Substitutions in a minibinder against UPF0102 protein EDF64_104345 from Curtobacterium

Target sequence: MEQTPLRNGSLGRFGEDRAAEWLEERGFRLVERNWRCARGEVDIIAWHSCTLVFIEVKTRSGISTGHPFEAITASKMSRLRRLVPAWFDDHPEVSARAVRIDAVAVHVDGDRVVVEHLEGVR

Starting binder: MKEEDVEVFISPKNDDILRIMFMPGNSFKIKFKNVKKSELTKEELKKKVKEGIKEFIKEIEEEEKQ

This is the structural model for those sequences.
Amino acid sequence: MEQTPLRNGSLGRFGEDRAAEWLEERGFRLVERNWRCARGEVDIIAWHSCTLVFIEVKTRSGISTGHPFEAITASKMSRLRRLVPAWFDDHPEVSARAVRIDAVAVHVDGDRVVVEHLEGVR
Amino acid sequence: MKEEDVEVFISPKNDDILRIMFMPGNSFKIKFKNVKKSELTKEELKKKVKEGIKEFIKEIEEEEKQ
């Protein structure tokens, strides 16, 4: 029985679920997923030790010929950095001495899933 | 670190308290400082922000010496 290819919306959700599981196995404690504000959104926010980490998840399907993290630009990183204080505005009870922005790439090829994680993107 | 390299964000924590966040543009350190809105003029808030920036820079520089 052939598996039906994932649709765009469900592919992104599937990849985010896989990223969340992968991060939890690596000691991340998830705080929030799919947080949105007027300036944008963050896919996963999680503690890794004493660092609060803001995580972007990219999901790809089929045969990939590109590098997983090539699409992260200076302008996107600038936007992501501005989302950090916005998240704290929304969570006045939370404090941290360190924050980090990470990227996770999830590659889905049939029933195979490969996760790549880049800590501390700038 | 120069004072102009520190980004400052001010937001309400509750009806009486503002939370001031200090983030350097080139690292992942962060500092929070709470001030009472009812006790401050606009000029006094500016002064607290300037003081907060200086304190934050000192803290970062002291950590780098350890």
């Amino acid at each position: 029985m052939e598996q039906t290819p994932l649709r765009n919306g469900s592919l992104g959700r599937f990849g985010e679920d896989r990223a969340a599981e992968w991060l939890e196995e690596r000691g991340f404690r998830l705080v929030e997923r799919n947080w949105r504000c007027a300036r944008g959104e963050v896919d996963i926010i999680a503690w890794h030790s004493c660092t609060l980490v803001f995580i972007e998840v990219k999901t790809r399907s089929g045969i990939s010929t590109g590098h997983p993290f090539e699409a992260i630009t200076a302008s996107k990183m600038s936007r992501l950095r501005r989302l950090v204080p916005a998240w704290f505005d929304d969570h006045p009870e939370v404090s941290a001495r360190a924050v980090r922005i990470d990227a996770v790439a999830v590659h889905v090829d049939g029933d195979r899933v490969v996760v790549e994680h880049l800590e501390g993107v700038r | 670190m120069k004072e102009e390299d520190v980004e400052v964000f001010i937001s309400p924590k509750n009806d009486d308290i503002l939370r001031i966040m200090f983030m350097p543009g080139n690292s992942f350190k962060i500092k929070f400082k709470n001030v009472k809105k009812s006790e401050l003029t606009k000029e006094e808030l500016k002064k607290k922000v300037k003081e907060g920036i200086k304190e934050f820079i000192k803290e970062i520089e002291e950590e780098e010496k350890q």

All structures and binding effects described here were computed, and none was measured.

1. F9Y/S11G was predicted to weaken binding relative to the starting binder, the first parent. Binder strand residues F9 and S11 had packed on target P85 and hydrogen-bonded to target D89, respectively. The variant could not be placed reliably on the target. Glycine removes the serine hydroxyl and tends to destabilize strands, which may have mattered, but the substitutions were not tested separately.

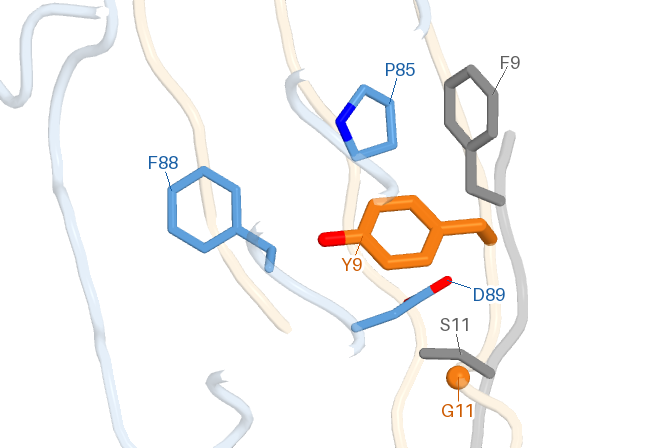
F9Y/S11G near target P85, F88 and D89, with old side chains in gray, new ones in orange and target residues in blue. In every panel, a dashed line is a polar contact in that particular model; only those that persist from model to model count as bonds in the text.

2. With F32R/E63R, computed binding went down. Binder F32 had packed against target F88, while E63, on the binder's helix, had no steady contact. No dependable complex emerged. Replacing an aromatic ring with a charge probably suited F88 poorly, and extra arginines may be unwelcome on this arginine-rich surface.

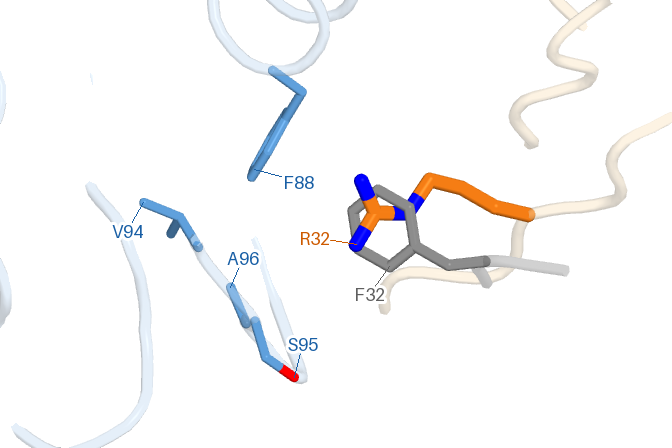
F32R beside target F88, V94, S95 and A96.

3. F9Y/I30V was predicted to strengthen binding greatly and became the parent. Y9 packed on target P85 just as phenylalanine had. In the binder's loop, V30 kept the backbone hydrogen bond and packing with target R97, gave up isoleucine's contact with F88, and gained A98 and V99. Binder F32 also reached target A96. The smaller side chain may have let the loop settle closer to the target strand, although the tyrosine could share the credit.

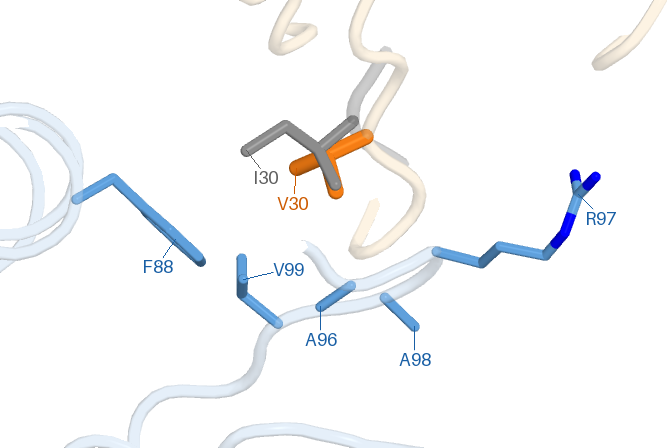
I30V with target F88 and A96 through V99.

4. Computed binding fell sharply with R19D/G25N. Binder R19, on the second strand, had hydrogen-bonded to the backbone of target F88, H91, P92 and V94 and packed on P92, whereas binder G25 only grazed target R81. The variant's position was uncertain. Arginine can donate hydrogen bonds to several carbonyls where a helix ends, and a short, negative aspartate cannot, so R19D was the likelier cause.

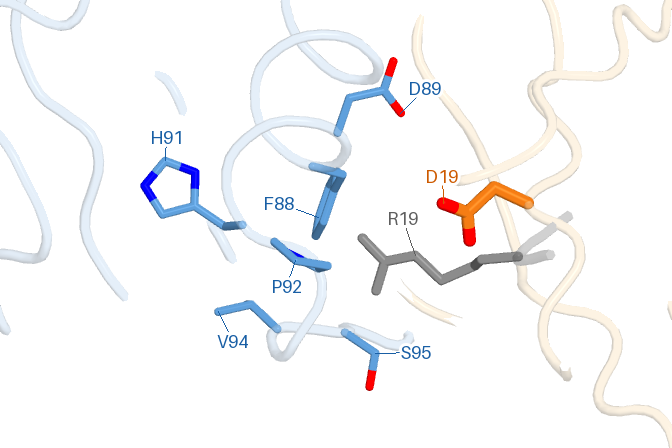
R19D laid onto the parent's pose, near target F88, H91, P92 and V94.

5. Y9F/R19H was also predicted to weaken binding severely. Reverting binder position 9 kept a ring suited to target P85, but histidine lacks the reach and spread of donors that R19 had offered the target backbone. That loss seems the better explanation, though there was no trustworthy pose to check it against.

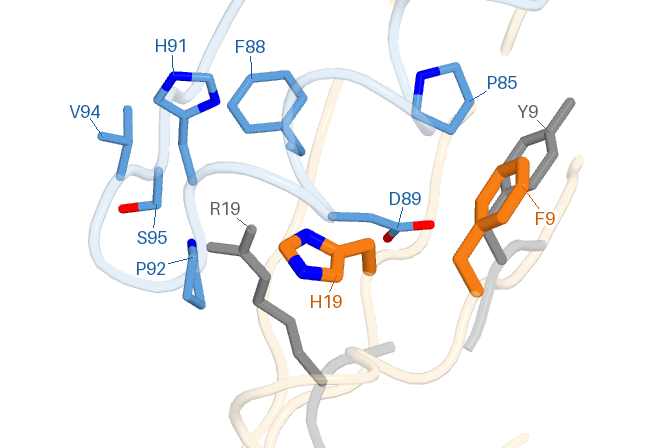
R19H and Y9F laid onto the parent's pose, near target P85, F88, H91, P92 and V94.

6. For S27V/F32Y, computed binding went far down. Binder loop residue S27 had barely reached target R81, while F32 had lain against target F88, S95 and A96. The binding mode was left unresolved. That site may have no room or partner for a tyrosine hydroxyl, or valine may have changed the loop's shape.

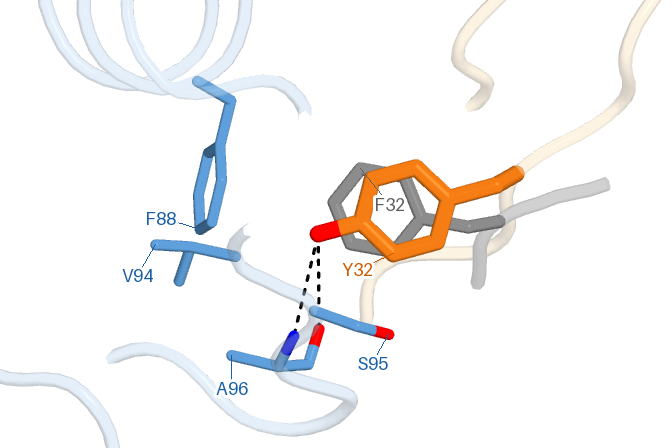
F32Y beside target F88, V94, S95 and A96.

7. V30M/F32W brought a large drop in computed binding. Binder V30 and F32 had together covered target F88 and the stretch from S95 to V99. Both replacements were bigger, and the variant found no convincing fit. Crowding that disturbed the backbone bond to target R97 is one plausible reason.

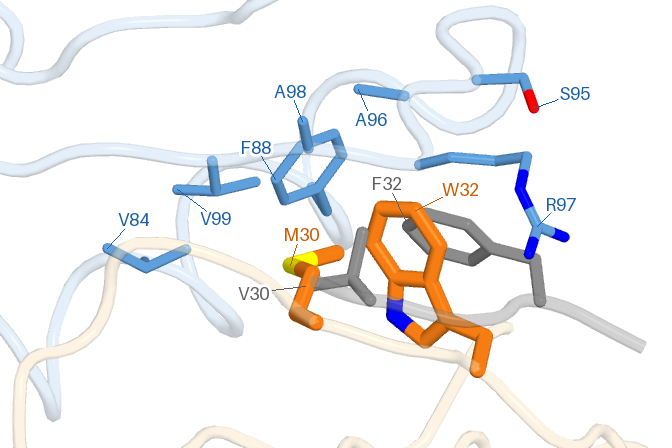
V30M/F32W against target F88 and S95 through V99.

8. M23W/F28K was predicted to strengthen binding and was carried forward. On the binder's second strand, W23 kept methionine's contacts with target R81, V84 and P85 and added V99, so its broad ring spanned the target's helix and strand. Loop residue K28 lost phenylalanine's packing on target R100, G120 and R122 but retained the backbone hydrogen bond to V99. The contacts point toward tryptophan, without isolating its effect.

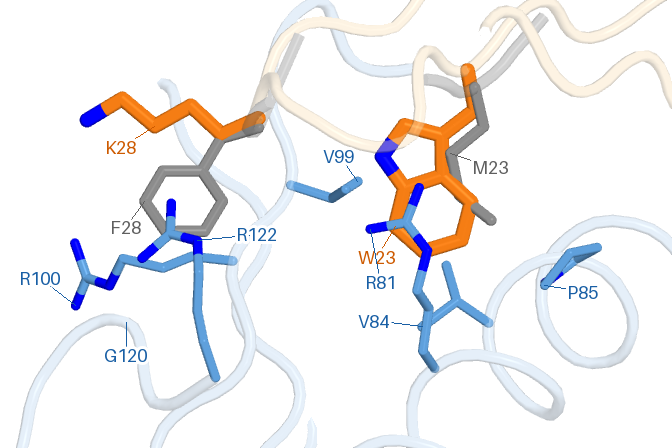
F28K and M23W with target R81, V84, P85, V99, R100 and R122.

9. Computed binding dropped steeply with R19K/M21P, and the complex became uncertain. Lysine kept the charge of binder R19 but not the flat guanidinium that had bridged the target's carbonyls. Binder M21 had packed on target P85 and F88, and proline would both shorten that side chain and interrupt strand hydrogen bonding. Either could have been enough.

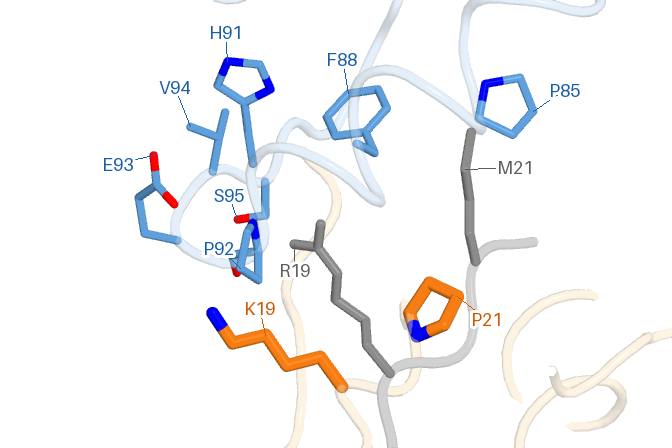
R19K/M21P laid onto the parent's pose, near target P85, F88, H91, P92 and V94.

10. R19W/M21R/W23Q was predicted to weaken binding substantially. It changed the whole contacting face of the binder's second strand, removing the arginine that bonded to the target backbone and putting polar groups where M21 and W23 had covered target V84, P85, F88 and V99. No reliable arrangement was found, and the loss could not be apportioned.

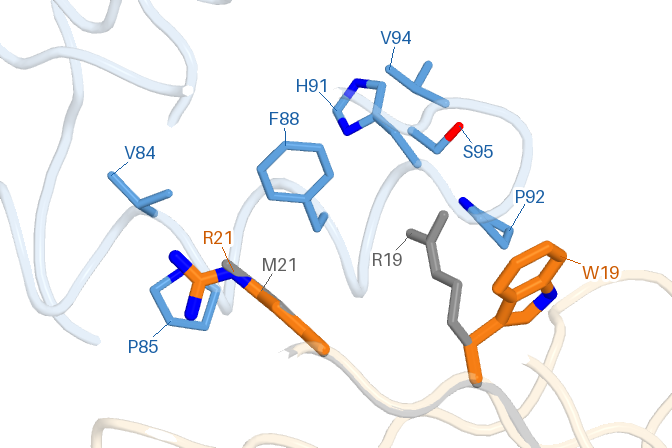
R19W and M21R laid onto the parent's pose, near target V84, P85, F88 and P92.

11. With K13R/R19E/V30I/F32Y, computed binding went down heavily. Binder K13 had only brushed target P92, so its conservative replacement was the least suspect. Glutamate could not donate R19's hydrogen bonds, and the other substitutions added bulk where the binder met target F88 and S95 to V99. Without a credible pose, these remained inferences.

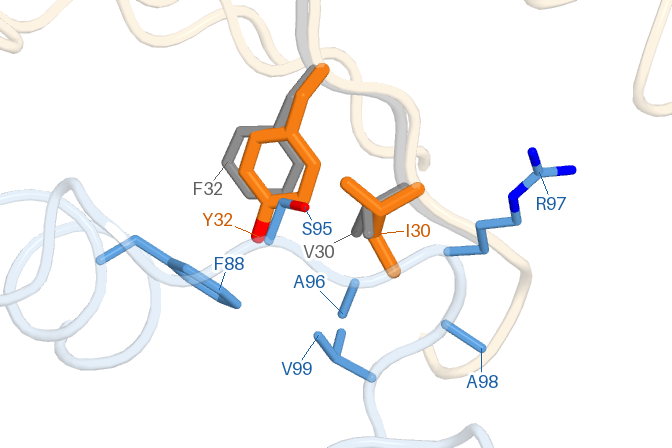
V30I and F32Y laid onto the parent's pose, near target F88 and S95 through V99.

12. K13Y/K28V was predicted to weaken binding greatly. Binder K13 had been marginal against target P92, and K28 had bonded to target V99 through its backbone, which valine could in principle also do. The variant nevertheless had no well-defined placement, and the old contacts do not explain why.

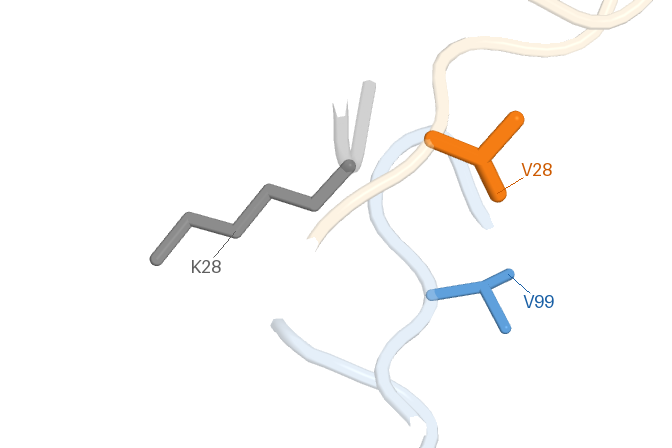
K28V beside target V99.

13. A large fall in computed binding followed R19I/K29T. Binder loop residue K29 had made only glancing contact with target R97 and A98. Isoleucine at binder position 19 offered no side-chain donors to the target backbone around P92, which probably accounts for the lack of a settled complex.

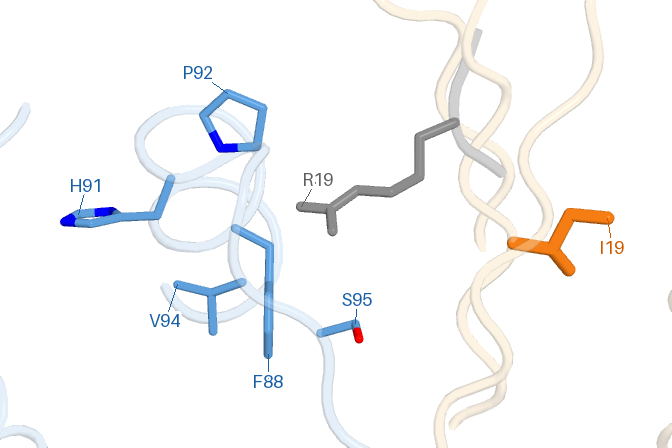
R19I laid onto the parent's pose, near target F88, H91, P92 and V94.

14. E7P/R19M sent computed binding far down, leaving the docking ambiguous. Binder E7 had formed a salt bridge with target R81, and proline removed that charge while probably distorting the first strand. Methionine is long and flexible like R19 but cannot reproduce its hydrogen bonds, so length alone seemed insufficient.

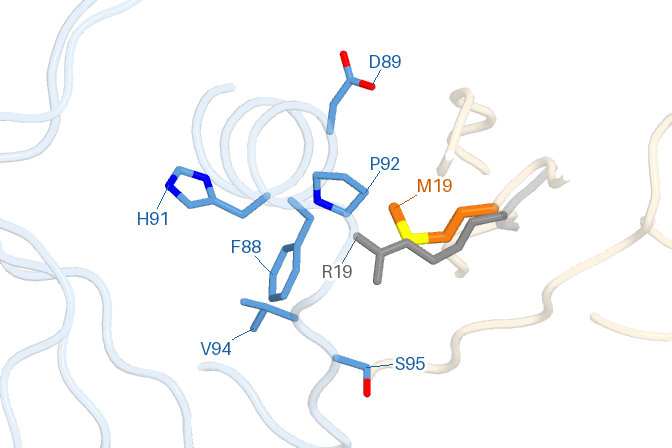
R19M near target F88, H91, P92 and V94.

15. E7A/D16E/K28D was predicted to strengthen binding and became the parent. Binder A7 lost the salt bridge to target R81, and loop position 16 had no steady target contact before or after. D28 kept the backbone bond to target V99, packed on R100 and formed a salt bridge with R122. Swapping a positive charge for a negative one beside these arginines was the likeliest benefit, and the R81 bridge appeared dispensable here.

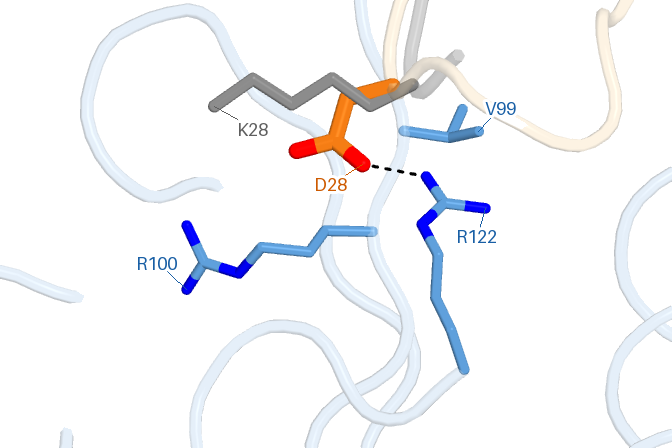
K28D with target V99, R100 and R122.

16. Computed binding went up with A7D/S11A/G25K/E63A, which was kept as the parent. Binder D7 restored a salt bridge to target R81, and A11 packed on target D89 in place of serine's hydrogen bond. K25, like the glycine before it, only skimmed target R81 and R122, while A63 gave up a salt bridge that E63 had formed with target R97. Binder W23 gained a backbone hydrogen bond to R81 and lost its packing on P85. Better engagement of R81 may have outweighed the losses, but no single substitution can be credited.

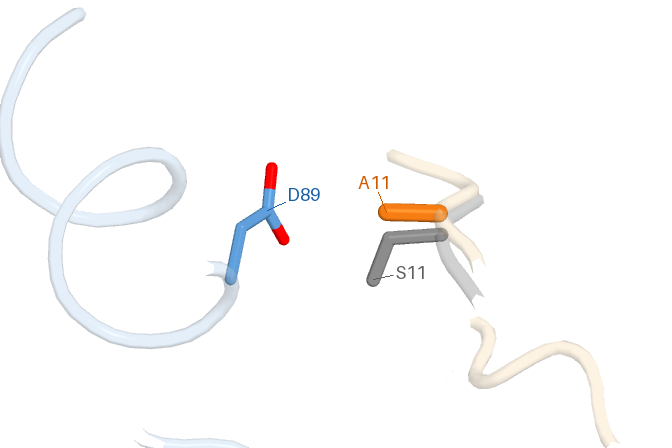
S11A beside target D89.

17. K13F/K25N was predicted to weaken binding. Binder F13 packed on target P92, as K13 did in this parent, and N25 stayed marginal at target R81 while losing the faint contact with R122. Binder R19 lost its hydrogen bonds to the H91 and P92 backbone, gaining packing on F88 and a salt bridge with D89, and A11 no longer touched D89. The new ring may have nudged R19 out of a more favorable arrangement.

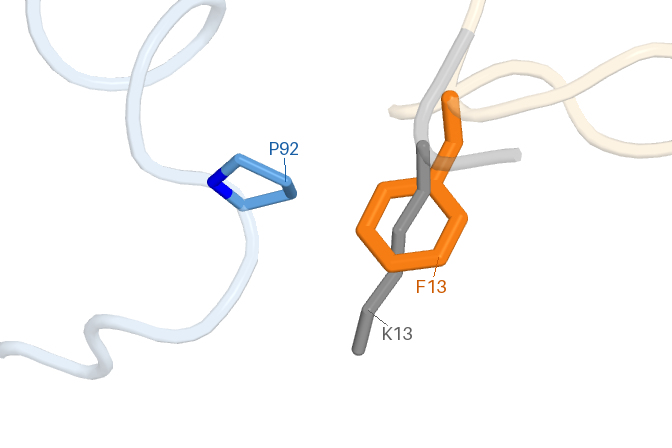
K13F beside target P92.

The best design overall was design 16, predicted to bind far more strongly than the start, with a confidently modelled interface. Its sequence: MKEEDVDVYIAPKNDEILRIMFWPKNSDKVKFKNVKKSELTKEELKKKVKEGIKEFIKEIEEAEKQ

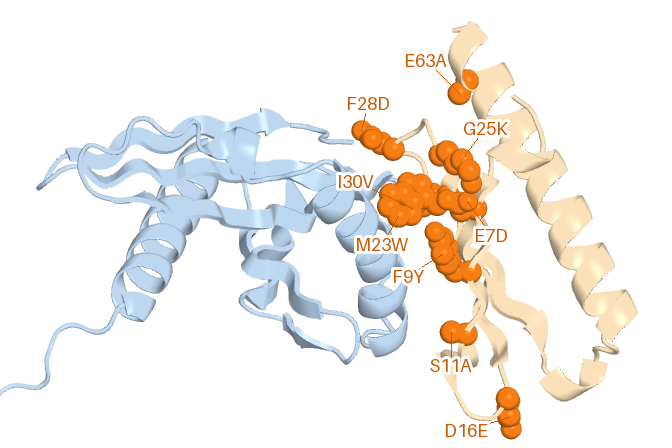
The final complex, with the target in pale blue, the binder in pale orange and side chains that differ from the start as orange spheres.

The predictions favor arginine at binder position 19, hydrogen-bonding to the backbone of target F88, H91, P92 and V94. Every design that replaced it had far weaker computed binding, although each carried other substitutions too. They also favor nonpolar cover for target V84, P85, F88 and V99, supplied by binder Y9, M21, W23 and F32, and backbone hydrogen bonds from binder positions 28 and 30 to target V99 and R97, with a compact valine at 30.

At the edges, the favored design had aspartates at binder positions 7 and 28. D7 paired with target R81, while D28's bridge to R122 did not persist in the final model. Alanine sufficed at 11 against target D89, and lysine suited 13 against P92. The predictions argue against replacing R19, putting proline or glycine at the contacting strand positions tried, enlarging V30, making F32 larger or more polar, and placing an aromatic ring at 13, with the caution that all of these were tested only in combination.